# Minibinder variants against a Lactococcus sigma factor

The target was a sigma-70 family RNA polymerase sigma factor from Lactococcus.

Target sequence: MTKHKFLIRFYLLGILEESTSRAEKFGERFGSNDTNIKKNRRTIDKLDDIFNPLTEQVRDLIRLRFVDELEIEDIAEQTGLTYNKVYNLCEDPIRAVKKLAKEHYKK

Starting minibinder: HISAEEAVQMLYDTFVLAFLQFAMETESDDEEDIDRYVVGALLDQLRFYRERGGDPEEVLAALDEVPEDDEILREFVRLARRAAREAIAEQ

The predicted pose of the binder on its target:
Amino acid sequence: MTKHKFLIRFYLLGILEESTSRAEKFGERFGSNDTNIKKNRRTIDKLDDIFNPLTEQVRDLIRLRFVDELEIEDIAEQTGLTYNKVYNLCEDPIRAVKKLAKEHYKK
Amino acid sequence: HISAEEAVQMLYDTFVLAFLQFAMETESDDEEDIDRYVVGALLDQLRFYRERGGDPEEVLAALDEVPEDDEILREFVRLARRAAREAIAEQ
Repeated sequence: MTKHKFLIRFYLLGILEESTSRAEKFGERFGSNDTNIKKNRRTIDKLDDIFNPLTEQVRDLIRLRFVDELEIEDIAEQTGLTYNKVYNLCEDPIRAVKKLAKEHYKK
Repeated sequence: HISAEEAVQMLYDTFVLAFLQFAMETESDDEEDIDRYVVGALLDQLRFYRERGGDPEEVLAALDEVPEDDEILREFVRLARRAAREAIAEQ
């Protein structure tokens, strides 16, 4: 599985927030340490920085691609956009997610 | 007392968080590295569950009830079953 695909999907579905919140509240039941929980929260905050400024059109396209798992061709047909338009509108946020992982790794 | 259903939820959260940590903390995108890391985290969680009196065989049975009509759930069940079988074998 591609780690960027799952990261975006977990974020958009609220799964990442839900699992992190449960760990913050019930960390002893998970055997989790506090440092990992804080790292996860920081990652969610950075993902919010990427996704919150997006237009509703772009958010909808990313949701169709990563949550509904539609192919770009099918999204283009459904929305009336070209294939290239669907691809290009999603590129900046996807690239930002990939950069976030690389930046986190260097630290 | 943690029910088998609660344990499946804890494993799902562990799967999500282990994947996040792997994605952010390693360069590898190799499926075997991801699987090994996540199964290790799930197994640690099952060891914790056992220490609280839980039965990994009940978790394995509860995993049979998880729908596999979604790629995330299929991957979760695949890895969680692997970890549950390892936890059972340790006994």

All structures and binding outcomes below came from computational predictions of the complex, not from measurement.

## Step 1: L17A+E25V

In binder helix 1, Leu17 lay against target Ser19, and Glu25 formed a salt bridge with target Lys39. The model indicated impaired binding for L17A+E25V, so the starting design remained the parent, the best design so far.

The binder shifted, with Ala17 meeting target Asn36 and Val25 only grazing target Ala101 and His104. Reduced packing or the lost charge pair could have been responsible.

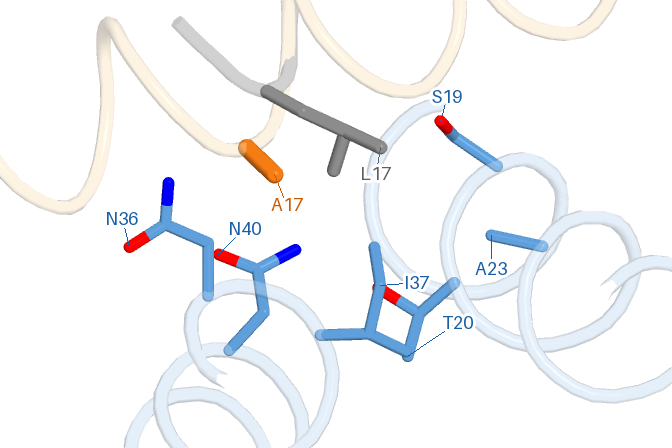
L17A near target Ser19, Asn36 and Asn40, with the old side chain gray, the new one orange and target residues blue. Dashes in these pictures mark polar contacts in a single prediction; the text counts only contacts that most of the models share.

## Step 2: F48H

Phe48, in binder helix 2, rested on target Arg29 and Gly31. Once F48H was made, the predicted interaction stayed about as strong as in the parent, which was retained.

His48 made only glancing contact with target Phe30 and Gly31, suggesting that close packing here contributed little in this parent.

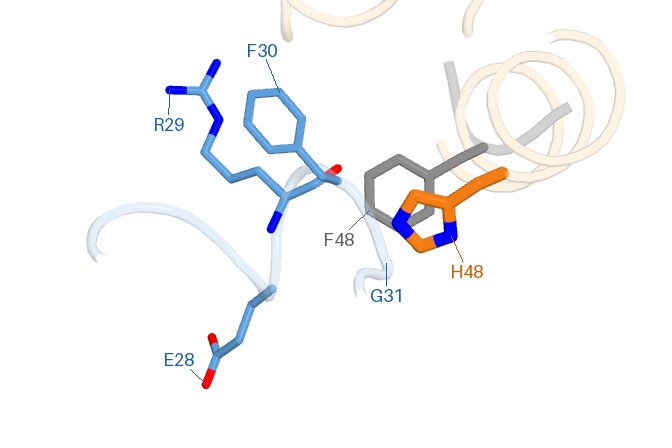
F48H beside target Arg29, Phe30 and Gly31.

## Step 3: T26K

Thr26, in the loop after binder helix 1, made a backbone hydrogen bond to target Lys3. With T26K, the binder's predicted hold tightened greatly, and this variant became the parent.

Lys26 kept the same backbone bond. Elsewhere, binder Phe15 reached target Met1 and binder Glu75 reached target Phe6, while packing on target Ala101 and Tyr105 was lost. The loop may have settled differently, but the lysine's own contacts did not explain the gain.

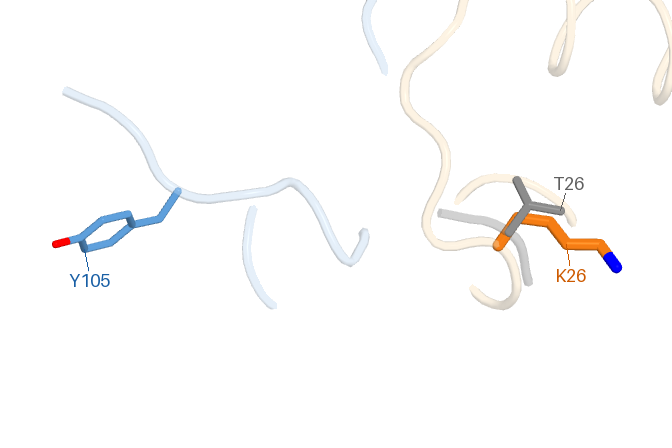
T26K shown with target Tyr105.

## Step 4: Q9D+M24W

In binder helix 1, Gln9 touched target Arg22, and Met24 lay against target Thr43 and Leu100. Computed binding for Q9D+M24W was much weaker, and the pair was dropped.

Asp9 had no stable partner, while Trp24 hydrogen-bonded to target Thr43 and leaned on target His104. The salt bridge from binder Glu6 to target Arg29 also disappeared. Aspartate may have been too short, or tryptophan too bulky for the methionine's place.

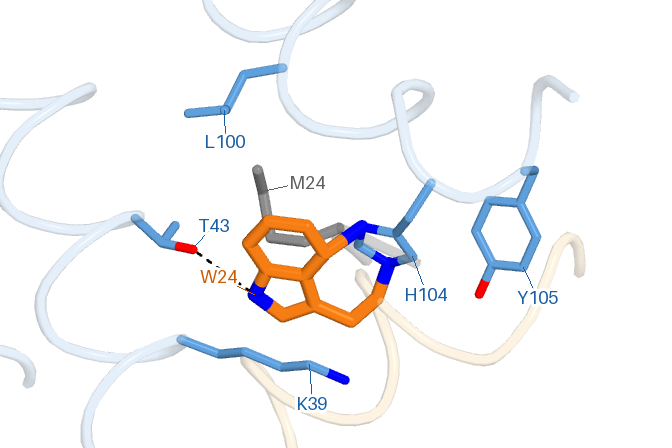
M24W among target Thr43, Leu100 and His104.

## Step 5: V16R+F48M

Val16, midway along binder helix 1, sat among target Phe10, Ile15, Leu16 and Ser19. Binder Phe48 touched target Arg29, Phe30 and Gly31. The computed call on V16R+F48M was far worse, and the parent stayed.

No reliable bound arrangement emerged. A long, charged arginine in a largely hydrophobic patch was the likelier cause, although the mutations were not separated.

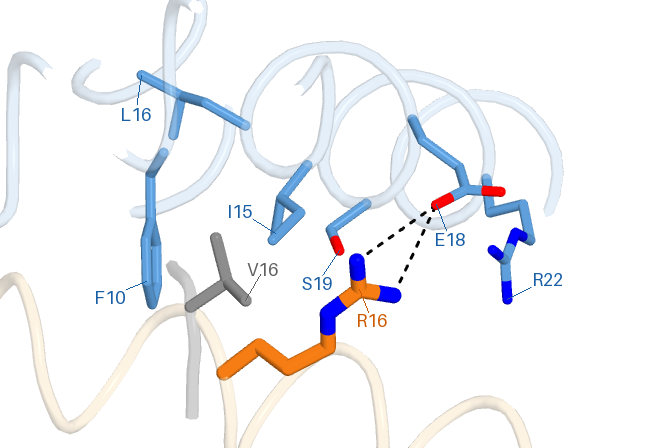
V16R facing target Phe10, Ile15, Leu16 and Ser19.

## Step 6: E75L

Glu75, in binder helix 4, contacted target Met1 and Phe6. Modelling of E75L gave impaired binding, and it was not kept.

Leu75 retained only target Met1, which binder Phe15 no longer reached. The added hydrophobicity apparently did not make up for the lost packing.

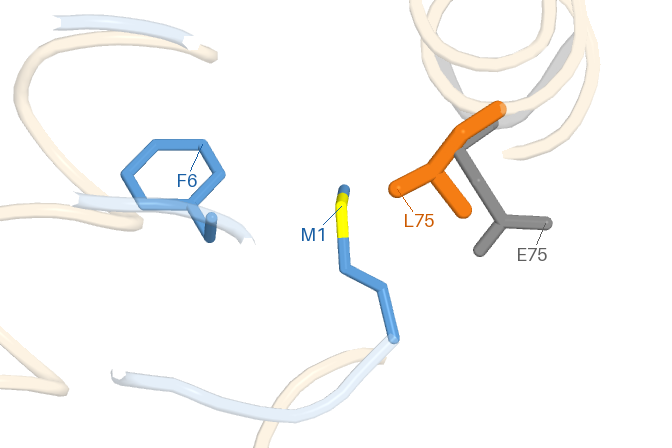
E75L next to target Met1 and Phe6.

## Step 7: F19E

Phe19, in binder helix 1, nestled against target Met1, Lys3, Phe6 and Phe10. Once F19E was made, the predicted interaction was severely undermined, leaving the parent in place.

Glu19 touched only target Phe6, and binder Phe15 lost target Met1 and Phe10. A carboxylate is costly to bury and probably could not replace a ring in this aromatic cluster.

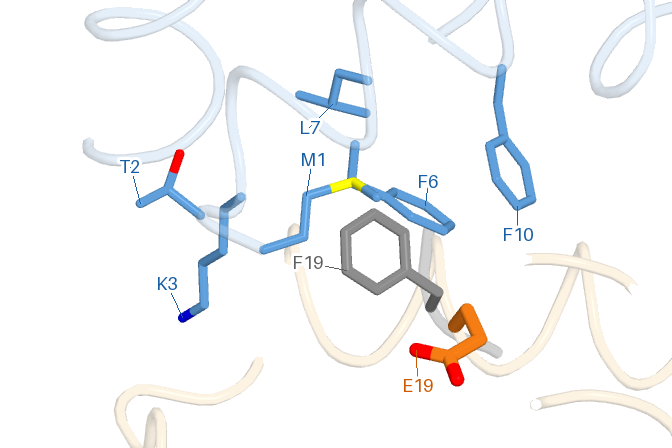
F19E among target Met1, Lys3, Phe6 and Phe10.

## Step 8: E27D

Binder loop residue Glu27 lay against target Lys102. With E27D, the modelled hold loosened, so glutamate stayed.

Asp27 only brushed target Lys3 and Lys102. Because the charge was preserved, shorter reach was a plausible cause.

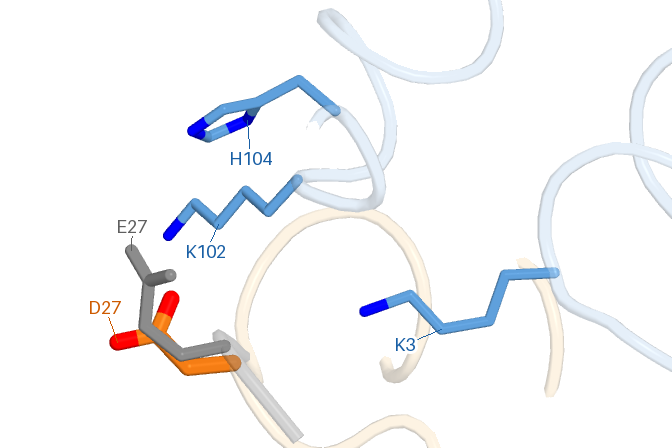
E27D near target Lys3, Lys102 and His104.

## Step 9: M10P+A23Y

In binder helix 1, Met10 touched target Phe30 and Ala23 touched target Lys3. Much weaker binding was computed for M10P+A23Y, and neither was carried forward.

Pro10 still met target Phe30. Tyr23 contacted target Lys3, His4, Leu7 and Ala101 and hydrogen-bonded to the backbone of target Val97. Proline, which lacks a backbone amide hydrogen, may have disrupted the helix, though crowding by tyrosine was also possible.

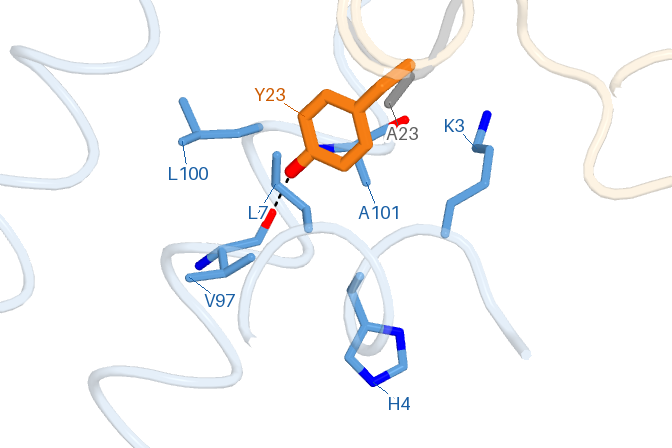
A23Y among target Lys3, His4, Leu7, Val97 and Ala101.

## Step 10: L17R

Binder Leu17 rested on target Ser19 and Thr20 in this parent. The predicted call for L17R was far worse, and leucine remained.

Arg17 reached target Ala23 and Asn40 instead, and binder Phe15 lost target Phe10. The site seemed to suit a medium-sized nonpolar side chain, consistent with the alanine variant in step 1.

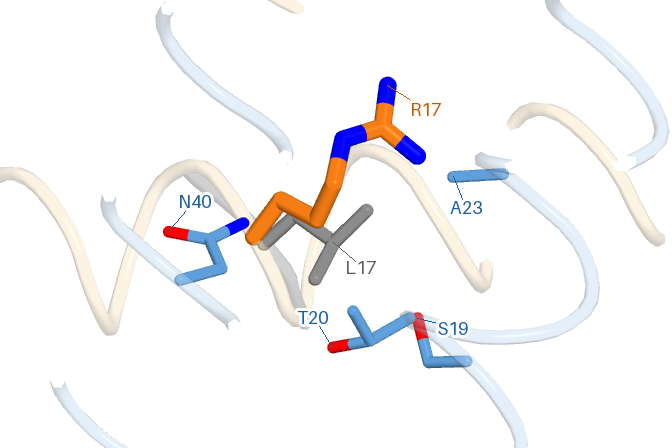
L17R with target Ser19, Thr20, Ala23 and Asn40.

## Step 11: E27Y

This mutation put an aromatic ring in place of binder Glu27, the loop residue touching target Lys102. The model returned strongly impaired binding for E27Y, and it was set aside.

Tyr27 still touched target Lys102, but binder Phe15 lost target Met1 and binder Glu75 lost target Phe6. Removing a negative charge near target lysines may have added to the cost.

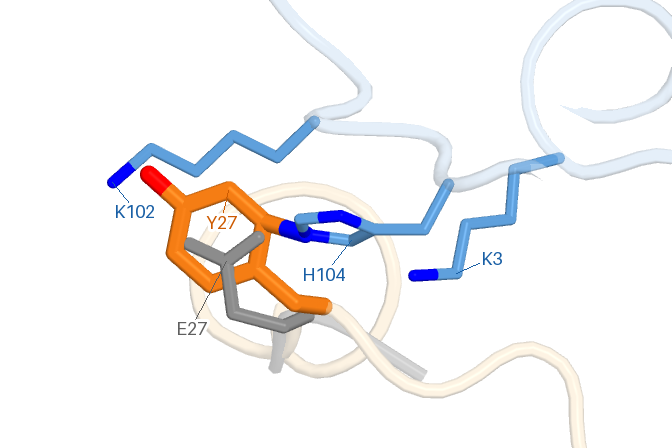
E27Y beside target Lys3, Lys102 and His104.

## Step 12: F15A+L20I

In binder helix 1, Phe15 contacted target Met1 and Phe10, while Leu20 contacted target Leu16, Asn40 and Thr43. Once F15A+L20I was made, the predicted interaction was strengthened, and both mutations entered the parent.

Ala15 had no persistent contact, while Ile20 met the hydrophobic target residues Leu7, Phe10 and Leu16. Binder Ile2 gained target Phe26 and Phe30, and binder Met10 moved from Phe30 to Phe26. Removing the ring may have let the helix seat differently.

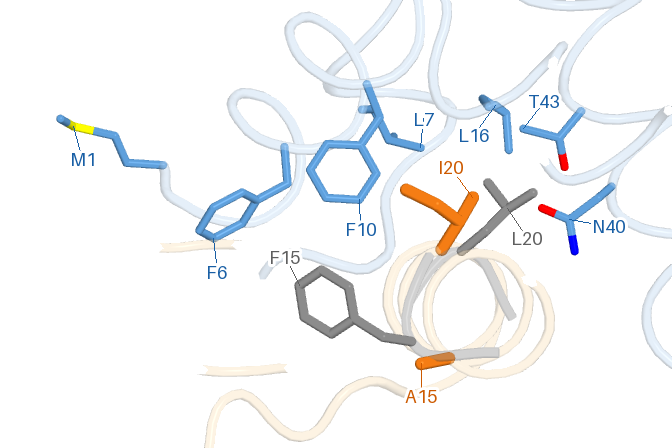
L20I and F15A with target Met1, Leu7, Phe10 and Leu16.

## Step 13: A15F

Binder Ala15, which had no regular target partner, reverted to phenylalanine while Ile20 stayed. With A15F, the predicted hold loosened, so alanine was retained.

Phe15 regained target Met1 and Phe10, but the binder shifted. Its Ile2 lost target Phe26 and Phe30, and its Leu17 lost target Ile37. This isolated a benefit of alanine alongside Ile20, and suggested that the ring's local contacts cost fit elsewhere.

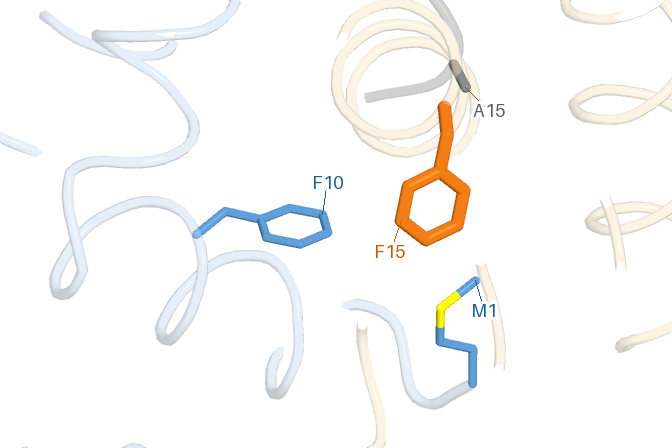
A15F next to target Met1 and Phe10.

## Step 14: I20T

Binder Ile20 sat against target Leu7, Phe10 and Leu16. Computed binding for I20T was essentially unaltered, and the parent was kept.

Thr20 touched target Leu7, Leu16 and Thr43. Binder Leu17 lost contacts, while binder Tyr12, Val16 and Phe19 gained some. Threonine shares isoleucine's branching near the backbone, which may have preserved enough of the fit.

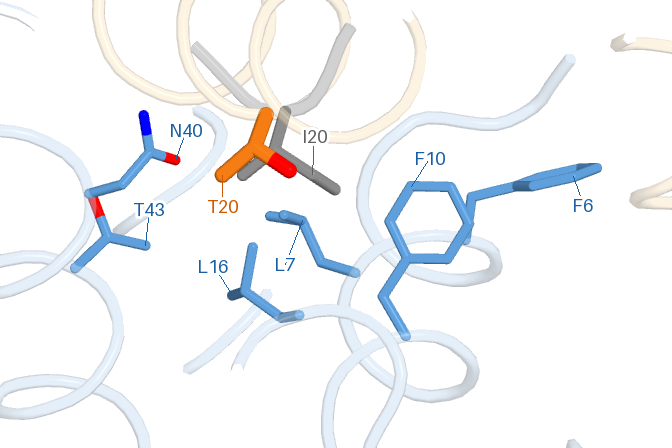
I20T among target Leu7, Phe10, Leu16 and Thr43.

## Step 15: Q21Y+E27Q

Gln21, in binder helix 1, touched target Asn36, Lys39 and Asn40 and hydrogen-bonded to target Thr43. Binder Glu27 now only skimmed target Lys3, Lys102 and His104. The modelled call on Q21Y+E27Q was far worse, and both were dropped.

Tyr21 engaged only target Lys39, through packing and a hydrogen bond, and Gln27 remained peripheral. Losing the polar contacts of Gln21 probably hurt, although the charge lost at binder position 27 could also have mattered.

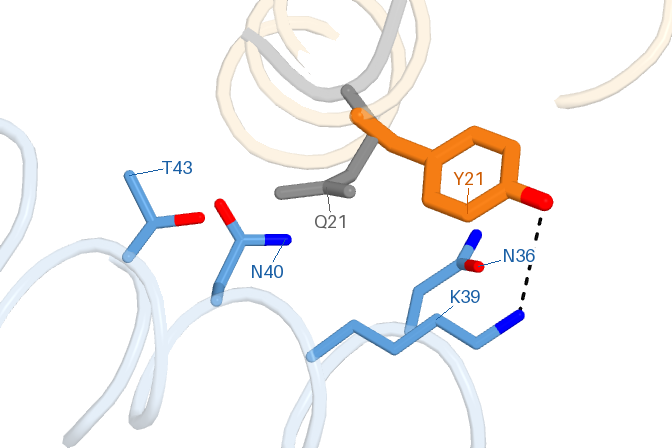
Q21Y facing target Asn36, Lys39, Asn40 and Thr43.

## Step 16: T14V

Thr14, in binder helix 1, lay just within reach of target Asp34. Model output for T14V showed impaired binding, and threonine stayed.

Val14 met target Phe30, as did binder Met10 and Asp13, while binder Ile2 lost target Phe26 and Phe30. The new packing may have displaced a more favorable arrangement.

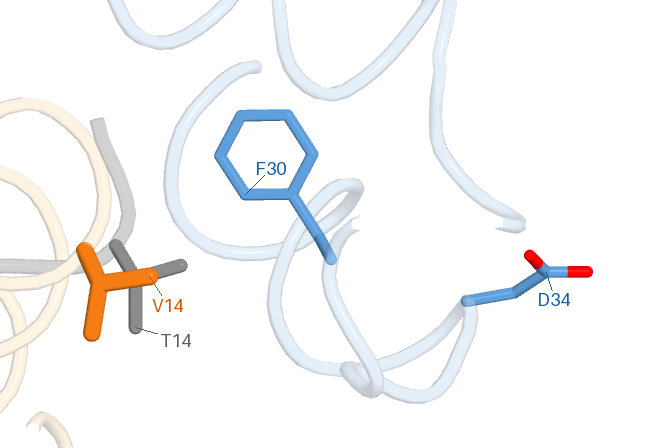
T14V near target Phe30 and Asp34.

## Final design

The best design carried T26K+F15A+L20I. It was predicted to bind far better than the start, with a confidently modelled interface.

Final sequence: HISAEEAVQMLYDTAVLAFIQFAMEKESDDEEDIDRYVVGALLDQLRFYRERGGDPEEVLAALDEVPEDDEILREFVRLARRAAREAIAEQ

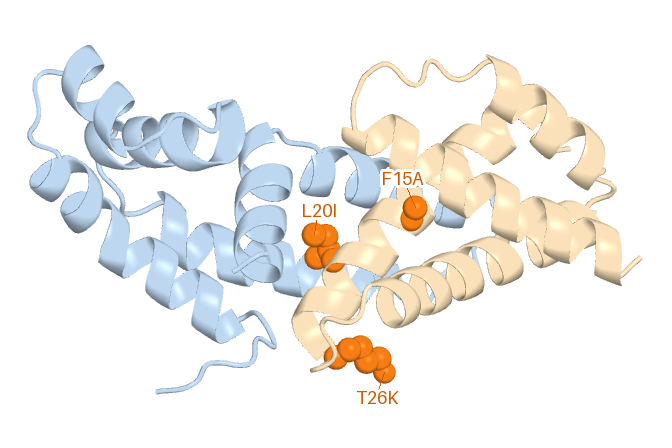
The final complex, with the target pale blue, the binder pale orange and the side chains changed by T26K+F15A+L20I as orange spheres.

## What this target wants from a binder

The predictions favored an interface built mainly on binder helix 1, with nonpolar side chains facing target Phe6, Leu7, Phe10, Ile15 and Leu16. That meant an aromatic ring at binder position 19, probably a compact hydrophobic residue at 16, and isoleucine or the similarly branched threonine at 20. Leucine was preferred at 17 and, alongside Ile20, a small residue at 15.

Around this core, the best model paired binder Glu6, Asp13, Glu25 and Asp29 with target Arg29, Arg22, Lys39 and Lys3, respectively, and binder Gln21 with target Thr43. None of these binder positions was varied alone. Single mutations gave firmer support for lysine at binder position 26, glutamate at 27 and 75, and threonine at 14, while position 48 tolerated histidine.

The predictions disfavored arginine at binder position 17, glutamate at 19, and a shorter or aromatic side chain at 27. Paired mutations also cast doubt on arginine at 16, proline within helix 1, and large rings at 21, 23 and 24. Added local contacts did not reliably improve predicted binding, which appeared to depend on how the whole helix sat on the target.